# A Helical Minibinder on the Surface of Galactokinase

An arginine on a surface loop of galactokinase offers a binder several kinds of partner at once: a positive charge, a long hydrocarbon stem and an accessible backbone. Nearby, target helices mix leucines with charged and polar side chains. The binder, 64 residues long, lays two helices across this site. All structures here are computed, as are the binding outcomes assessed from them, and none is measured.

Target sequence: MSLKEKTQSLFANAFGYPATHTIQAPGRVNLIGEHTDYNDGFVLPCAIDYQTVISCAPRDDRKVRVMAADYENQLDEFSLDAPIVAHENYQWANYVRGVVKHLQLRNNSFGGVDMVISGNVPQGAGLSSSASLEVAVGTVLQQLYHLPLDGAQIALNGQEAENQFVGCNCGIMDQLISALGKKDHALLIDCRSLGTKAVSMPKGVAVVIINSNFKRTLVGSEYNTRREQCETGARFFQQPALRDVTIEEFNAVAHELDPIVAKRVRHILTENARTVEAASALEQGDLKRMGELMAESHASMRDDFEITVPQIDTLVEIVKAVIGDKGGVRMTGGGFGGCIVALIPEELVPAVQQAVAEQYEAKTGIKETFYVCKPSQGAGQC

Starting binder: SIPDELRSILRRLYRLRYEVKQLLKRSGNDDELSQLRFQVKVAIYLLGQRLEREEEKERRRRRR

A model of the two together, with the target as the first chain:
Amino acid sequence: MSLKEKTQSLFANAFGYPATHTIQAPGRVNLIGEHTDYNDGFVLPCAIDYQTVISCAPRDDRKVRVMAADYENQLDEFSLDAPIVAHENYQWANYVRGVVKHLQLRNNSFGGVDMVISGNVPQGAGLSSSASLEVAVGTVLQQLYHLPLDGAQIALNGQEAENQFVGCNCGIMDQLISALGKKDHALLIDCRSLGTKAVSMPKGVAVVIINSNFKRTLVGSEYNTRREQCETGARFFQQPALRDVTIEEFNAVAHELDPIVAKRVRHILTENARTVEAASALEQGDLKRMGELMAESHASMRDDFEITVPQIDTLVEIVKAVIGDKGGVRMTGGGFGGCIVALIPEELVPAVQQAVAEQYEAKTGIKETFYVCKPSQGAGQC
Amino acid sequence: SIPDELRSILRRLYRLRYEVKQLLKRSGNDDELSQLRFQVKVAIYLLGQRLEREEEKERRRRRR
Repeated sequence: MSLKEKTQSLFANAFGYPATHTIQAPGRVNLIGEHTDYNDGFVLPCAIDYQTVISCAPRDDRKVRVMAADYENQLDEFSLDAPIVAHENYQWANYVRGVVKHLQLRNNSFGGVDMVISGNVPQGAGLSSSASLEVAVGTVLQQLYHLPLDGAQIALNGQEAENQFVGCNCGIMDQLISALGKKDHALLIDCRSLGTKAVSMPKGVAVVIINSNFKRTLVGSEYNTRREQCETGARFFQQPALRDVTIEEFNAVAHELDPIVAKRVRHILTENARTVEAASALEQGDLKRMGELMAESHASMRDDFEITVPQIDTLVEIVKAVIGDKGGVRMTGGGFGGCIVALIPEELVPAVQQAVAEQYEAKTGIKETFYVCKPSQGAGQC
Repeated sequence: SIPDELRSILRRLYRLRYEVKQLLKRSGNDDELSQLRFQVKVAIYLLGQRLEREEEKERRRRRR
């Protein structure tokens, strides 16, 4: 049973009438461009074929009723005519409430809605299950009530909900790719202008995501430290962001910077360049060059930004040994654990999966989770 | 030209976004300033979209 069929059936059972619309929004993976987003730089994500699905219908009143099928059909209900506050017990509801509140703050021209939500985006894997939910809910209200919002504005609203209502400080990448992703493409995103360029993915190439399942501690403080170090670098060059510093300027005076800050700056500057070049390499179908750029990005994250862990490096080494120069592999996400991403010719996927299964747990004591994905379409009716 | 005017406005919006970010650092959690930052981001996005369309129109005219 598809998520569409599941949510439609549950909608009819829960509310006693058929849904009028079914909306999906995907999760995502970043192919290259890490920690560049808060430096006004570039990222290159794609949407993946894991998604949040919502079957829904407008109501004649101003009540919102939401069922979370994945949480034992828990039901949340609230009024658009009262202050929207956090739910005491249901954290999933706070993503929904936050999106609705922030839409209401900007445009209160929508009425009530019934929704049933189910998704298959792996939670806690850094594949943006929260962003897919936020974008899906925003899209529901936009579609049902014809709100004058495009996908990018829905994404910005989702980011606001996550930052201000849920209280998790996130960049815009996750919401934007969920809203605007294009089947069989990655998006090159300029995080300063929010401009996007669709980049064709080579045929016969799988997007493979491997979760190290390494538990991370103190990640928030380490992330904030990196952010502060990047800001220190930008101030040294008297620029609002590292995006505005050239490699030539940096090389001329790198020895005058604190050595740790210099390494962080070098990562950002070279990572922005790698991300832009990677978009071109993918468009040309040059998987060998793409793989070189991914390997350079991983080395930069390991050595200059210092955000990998041995478990992640082990996964990358295992995959690299199998794929050679026929694909690419690197850490993906904020670091200190989490996932790796690989671009692998489809015929090599079984060999990679076998090698990881045989070696990773043996070397680390941790069992991995292996996902084969396809670049997928952004949010919309399904 | 219209593209030049749009680029000039966009540069000013980038500066404004930076200035609001600095205010937020000093103010801590401030819903009004966060909303202002959001609206500046929307303005940046919309203007960037218009600039891209104007630049594409010019490229197409020059090829013909």

Residues numbered above 64 belong to the target, as does Asp40, and all others named are the binder's. On the first helix, Tyr14 rests against the loop arginine, Arg192, while Arg17 pairs with the target's Asp40, and Lys21 and Lys25 pair with Glu231. The second helix brings Phe38, Lys41 and Tyr45 to the site. Each design is compared with the template, the best design so far.

## The edges of the interface

Asp31→Glu/Ile44→Leu, on the second helix, is expected to reduce affinity. Asp31 has no steady partner, and the longer glutamate only grazes Lys101 and Leu105. Ile44 lies against Ser193, a contact that leucine loses, and Arg17 now sits near the like charge of Arg192. The lost packing may matter, but neither mutation is tested alone.

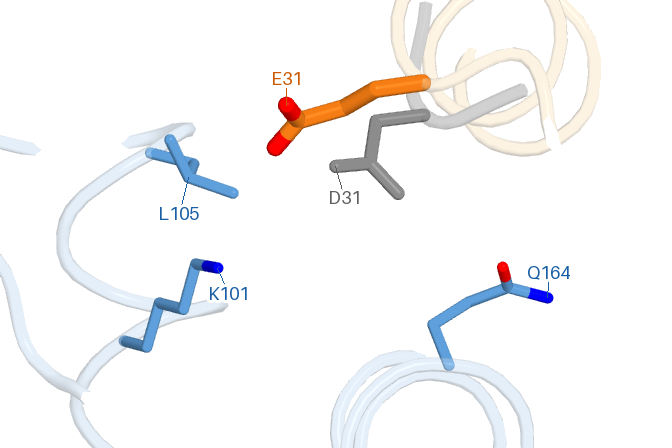
Asp31→Glu near Lys101, Leu105 and Gln164, with the old side chain gray, the new one orange and target residues blue. Dashes in these pictures mark polar contacts in a single prediction; only those that persist from model to model count as bonds in the text.

With Lys25→Val, predicted binding is essentially unchanged. Valine cannot keep the lysine's salt bridge to Glu231, and Tyr18 also leaves Pro240. The bridge appears dispensable, perhaps because Lys21 serves the same glutamate. The template keeps its lysine.

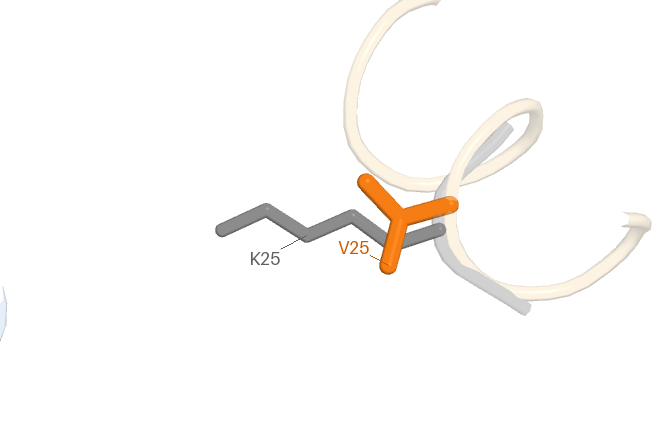
Lys25→Val, with the old binder laid onto the new pose and no target residue close enough to draw.

Leu46→Glu leaves predicted affinity about level and is not adopted. The leucine makes no lasting target contact, and glutamate merely brushes Gln153. Neighboring Tyr45 loses its packing against Asp150, at no evident net cost.

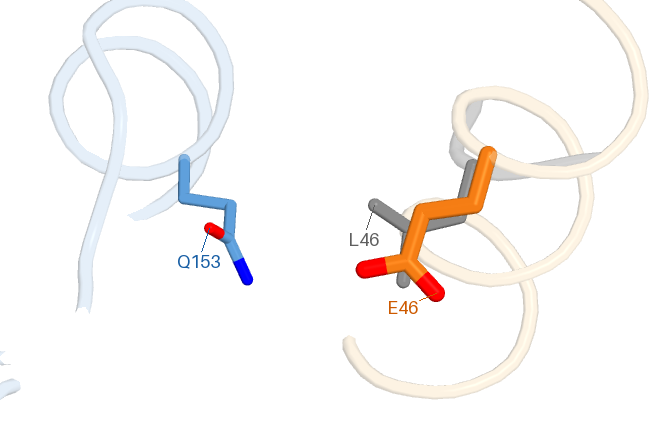
Leu46→Glu beside the target's Gln153.

## The aromatic contacts

Tyr14→Trp/Phe38→Gly underperforms in silico. Tryptophan leans on Arg192 as tyrosine does, although Tyr18 slips off Pro240. The bigger change is on the second helix, where Phe38 covers Arg106, Leu156, Asn157 and Glu160, and glycine offers only a backbone hydrogen bond to Arg106. Removing the ring is the likelier cause, especially as glycine also tends to destabilize helices, but the tryptophan may contribute.

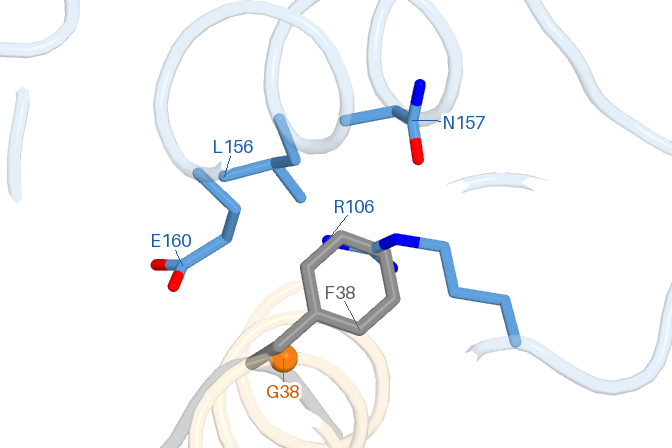
Phe38→Gly among Arg106, Leu156, Asn157 and Glu160.

Phe38→Leu/Tyr45→Thr is predicted to diminish binding sharply. In the template, Tyr45 hydrogen-bonds to Asp150 and lays its ring against that residue, Ala152 and Leu194. With both rings replaced, the binder cannot be placed reliably, so its new contacts are unknown. The smaller side chains plausibly fail to cover these patches.

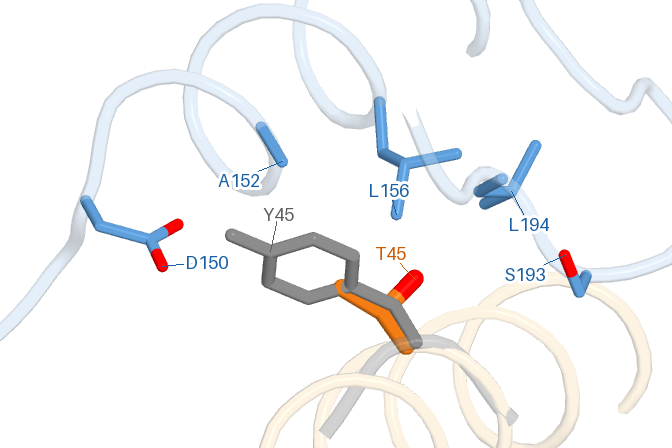
Tyr45→Thr, laid onto the earlier design's pose, with Asp150, Ala152, Leu156, Ser193 and Leu194.

## Between Arg192 and Pro240

With Tyr14→Val alone, predicted binding is improved. Tyrosine contacts Arg192, whereas valine touches both Arg192 and Pro240, while Tyr18 gives up the proline. A compact, branched hydrocarbon seems to fit well between an arginine stem and a proline ring. This design becomes the template.

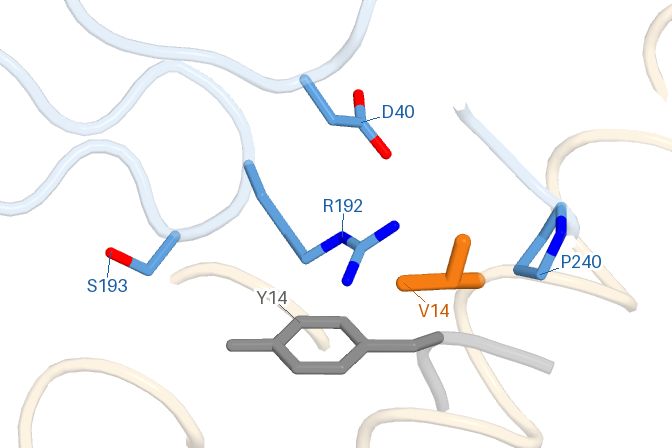
Tyr14→Val with the target's Asp40, Arg192, Ser193 and Pro240.

Predicted affinity falls steeply with Val14→Met/Ile44→Val. Methionine still meets Arg192 and Pro240, and Val44 touches Arg192, as Ile44 does in the current template. Gln35 even gains packing against Leu105. These contacts do not explain the drop, and its cause could lie at either position.

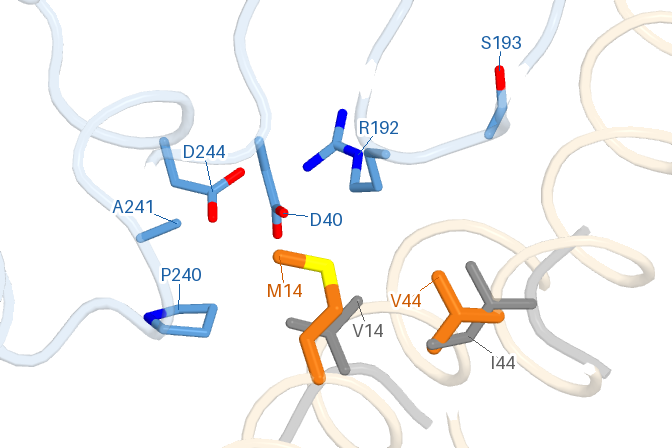
Val14→Met/Ile44→Val with the target's Asp40, Arg192, Ser193, Pro240, Ala241 and Asp244.

## The second helix, from Asp150 to Leu105

Phe38→Thr/Tyr45→Phe underperforms in silico by a wide margin. Threonine lacks the ring that spans Arg106, Leu156 and Glu160, and phenylalanine lacks the hydroxyl that bonds to Asp150. The modelled placement is again too uncertain to reveal new contacts. Keeping a ring at position 45 is not enough in this pairing, though the hydroxyl's own worth remains unresolved.

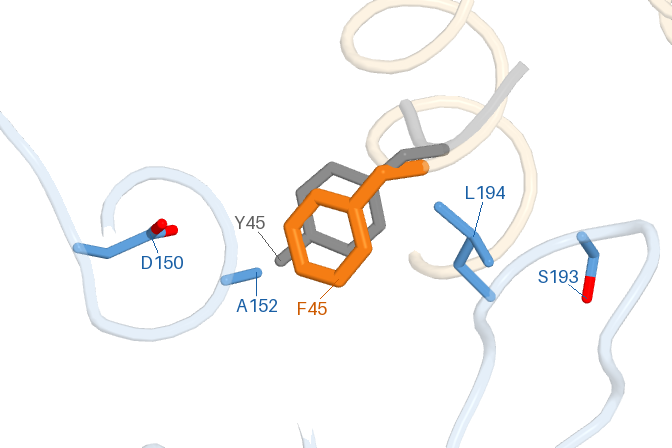
Tyr45→Phe beside Asp150, Ala152, Ser193 and Leu194.

Gln35→Asn/Gln39→His is expected to enhance affinity. Gln35 only skims Leu105 and Arg106, but the shorter asparagine settles against Leu105 and hydrogen-bonds to its backbone. Gln39 makes glancing contact with Arg106, and histidine has no regular partner. The contacts point toward Asn35, whose amide may be better placed, although no design separates the two. Both mutations enter the template.

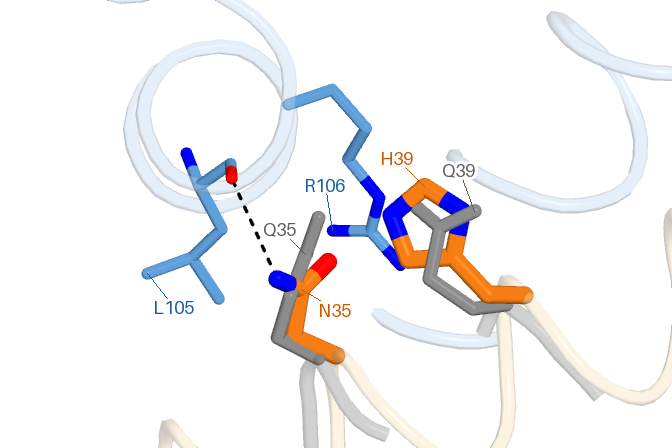
Gln35→Asn/Gln39→His near Leu105 and Arg106.

## Around Glu160

Arg37→His/Phe38→Tyr makes little difference to predicted binding. Arg37 forms a salt bridge with Glu160 and a hydrogen bond with Gln164, whereas histidine only hydrogen-bonds to Glu160. Tyrosine preserves the ring's contacts. Elsewhere, Leu24 reaches Gln164, Lys21 loses its bridge to Glu231, and Arg17 escapes the like charge of Arg192. Gains and losses may cancel, and the template stands.

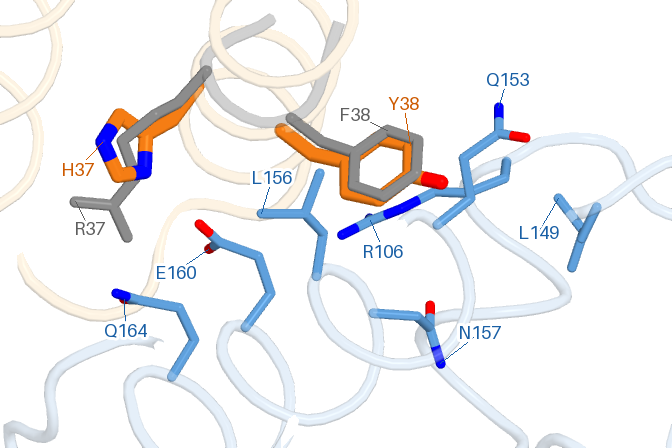
Arg37→His/Phe38→Tyr with Arg106, Leu149, Gln153, Leu156, Asn157, Glu160 and Gln164.

For Phe38→Tyr by itself, predicted binding is also about unchanged. Either ring covers Arg106, Leu156, Asn157 and Glu160, which suggests that the flat aromatic face matters and the hydroxyl adds little. It also implies that Arg37→His is roughly neutral alongside tyrosine. Phe38 stays.

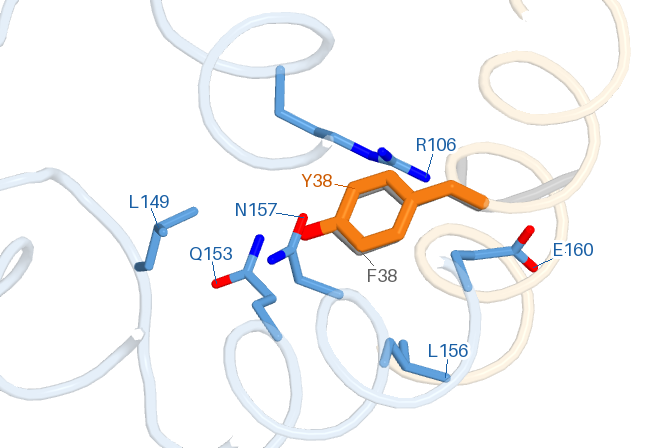
Phe38→Tyr with Arg106, Leu149, Gln153, Leu156, Asn157 and Glu160.

## The first helix and the proline loop

Val14→Gln is predicted to diminish binding. Glutamine stays against Arg192 and adds a hydrogen bond to its backbone, but loses Pro240. Lys21 and Lys25 both part from Glu231. In exchange, Leu10 meets Ser193, Asn35 bonds to Arg106, Phe38 touches Gln153, and Arg17 moves clear of Arg192. The longer, polar side chain seems to shift the binder, and the new contacts apparently fail to compensate.

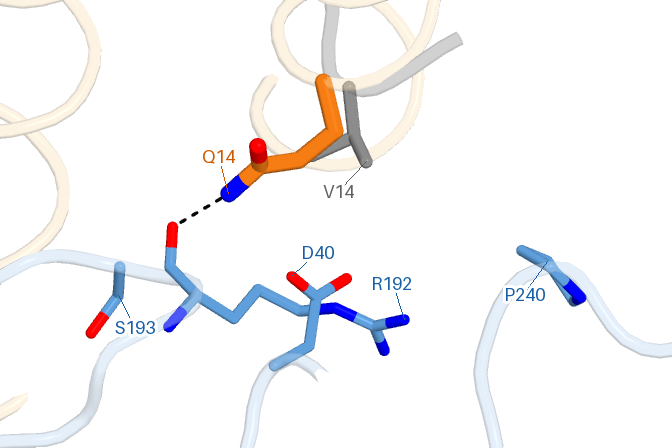
Val14→Gln with the target's Asp40, Arg192, Ser193 and Pro240.

Predicted affinity holds roughly steady with Arg15→Trp. Arginine lies against Pro240, while the broad indole extends over Gln238 and Gln239 as well, and Arg11 gains a hydrogen bond to Gln239. Extra coverage of this polar loop seems to be worth little, and the template retains Arg15.

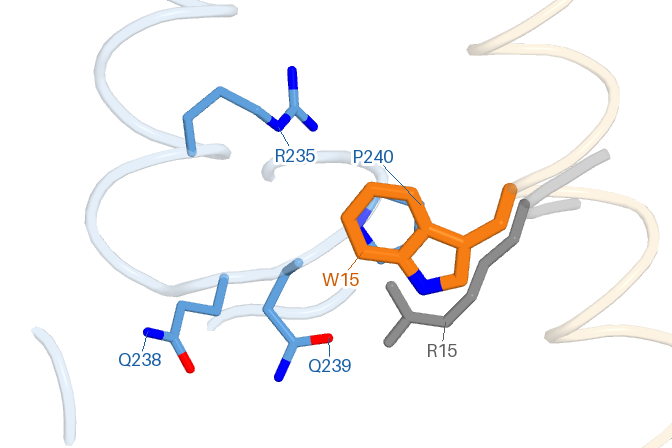
Arg15→Trp with Arg235, Gln238, Gln239 and Pro240.

## The Leu156 surface

With Phe38→Val/Lys41→Arg, predicted binding is reduced. Valine still touches Arg106 and Glu160 but misses Leu156 and Asn157. Arginine keeps the lysine's packing against Leu156 and its hydrogen bond to Gln159, yet loses the salt bridge to Glu160. Asn35 also loses its packing against Leu105. A small side chain at position 38 again accompanies a setback, though arginine may share the responsibility.

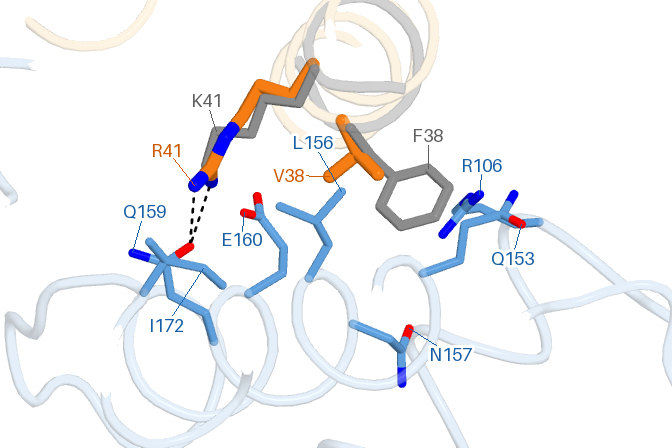
Phe38→Val/Lys41→Arg with Arg106, Gln153, Leu156, Asn157, Gln159, Glu160 and Ile172.

## The interface as a whole

The best design carries Tyr14→Val/Gln35→Asn/Gln39→His. It far outperforms the starting binder in silico, and its interface is modelled with confidence.

Final binder: SIPDELRSILRRLVRLRYEVKQLLKRSGNDDELSNLRFHVKVAIYLLGQRLEREEEKERRRRRR

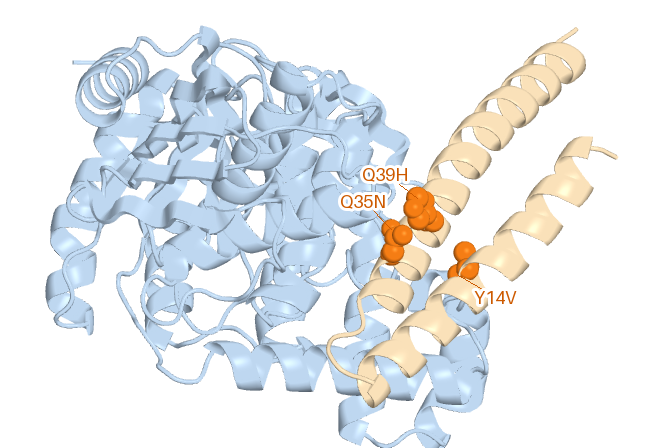
The final complex, with the target pale blue, the binder pale orange and side chains that differ from the start as orange spheres.

The predictions favor a second helix that holds an aromatic ring, phenylalanine or tyrosine, at position 38 over the Leu156 patch. They also favor keeping Tyr45 against Asp150, Ala152 and Leu194, Lys41 at Gln159 and Glu160, and Ile44 beside Arg192. The evidence for the last three, and against smaller residues at 38, comes only from paired mutations. Asn35, introduced with His39, supplies a short amide for the backbone of Leu105.

On the first helix, the preferred side chain at position 14 is compact and nonpolar, touching both Arg192 and Pro240, and valine does better there than tyrosine or glutamine. Positions 15, 25, 37 and 46 tolerate the replacements tried. The changes to avoid are a long polar residue at 14, the Met14/Val44 combination, and loss of the ring at 38, above all when Tyr45 changes too.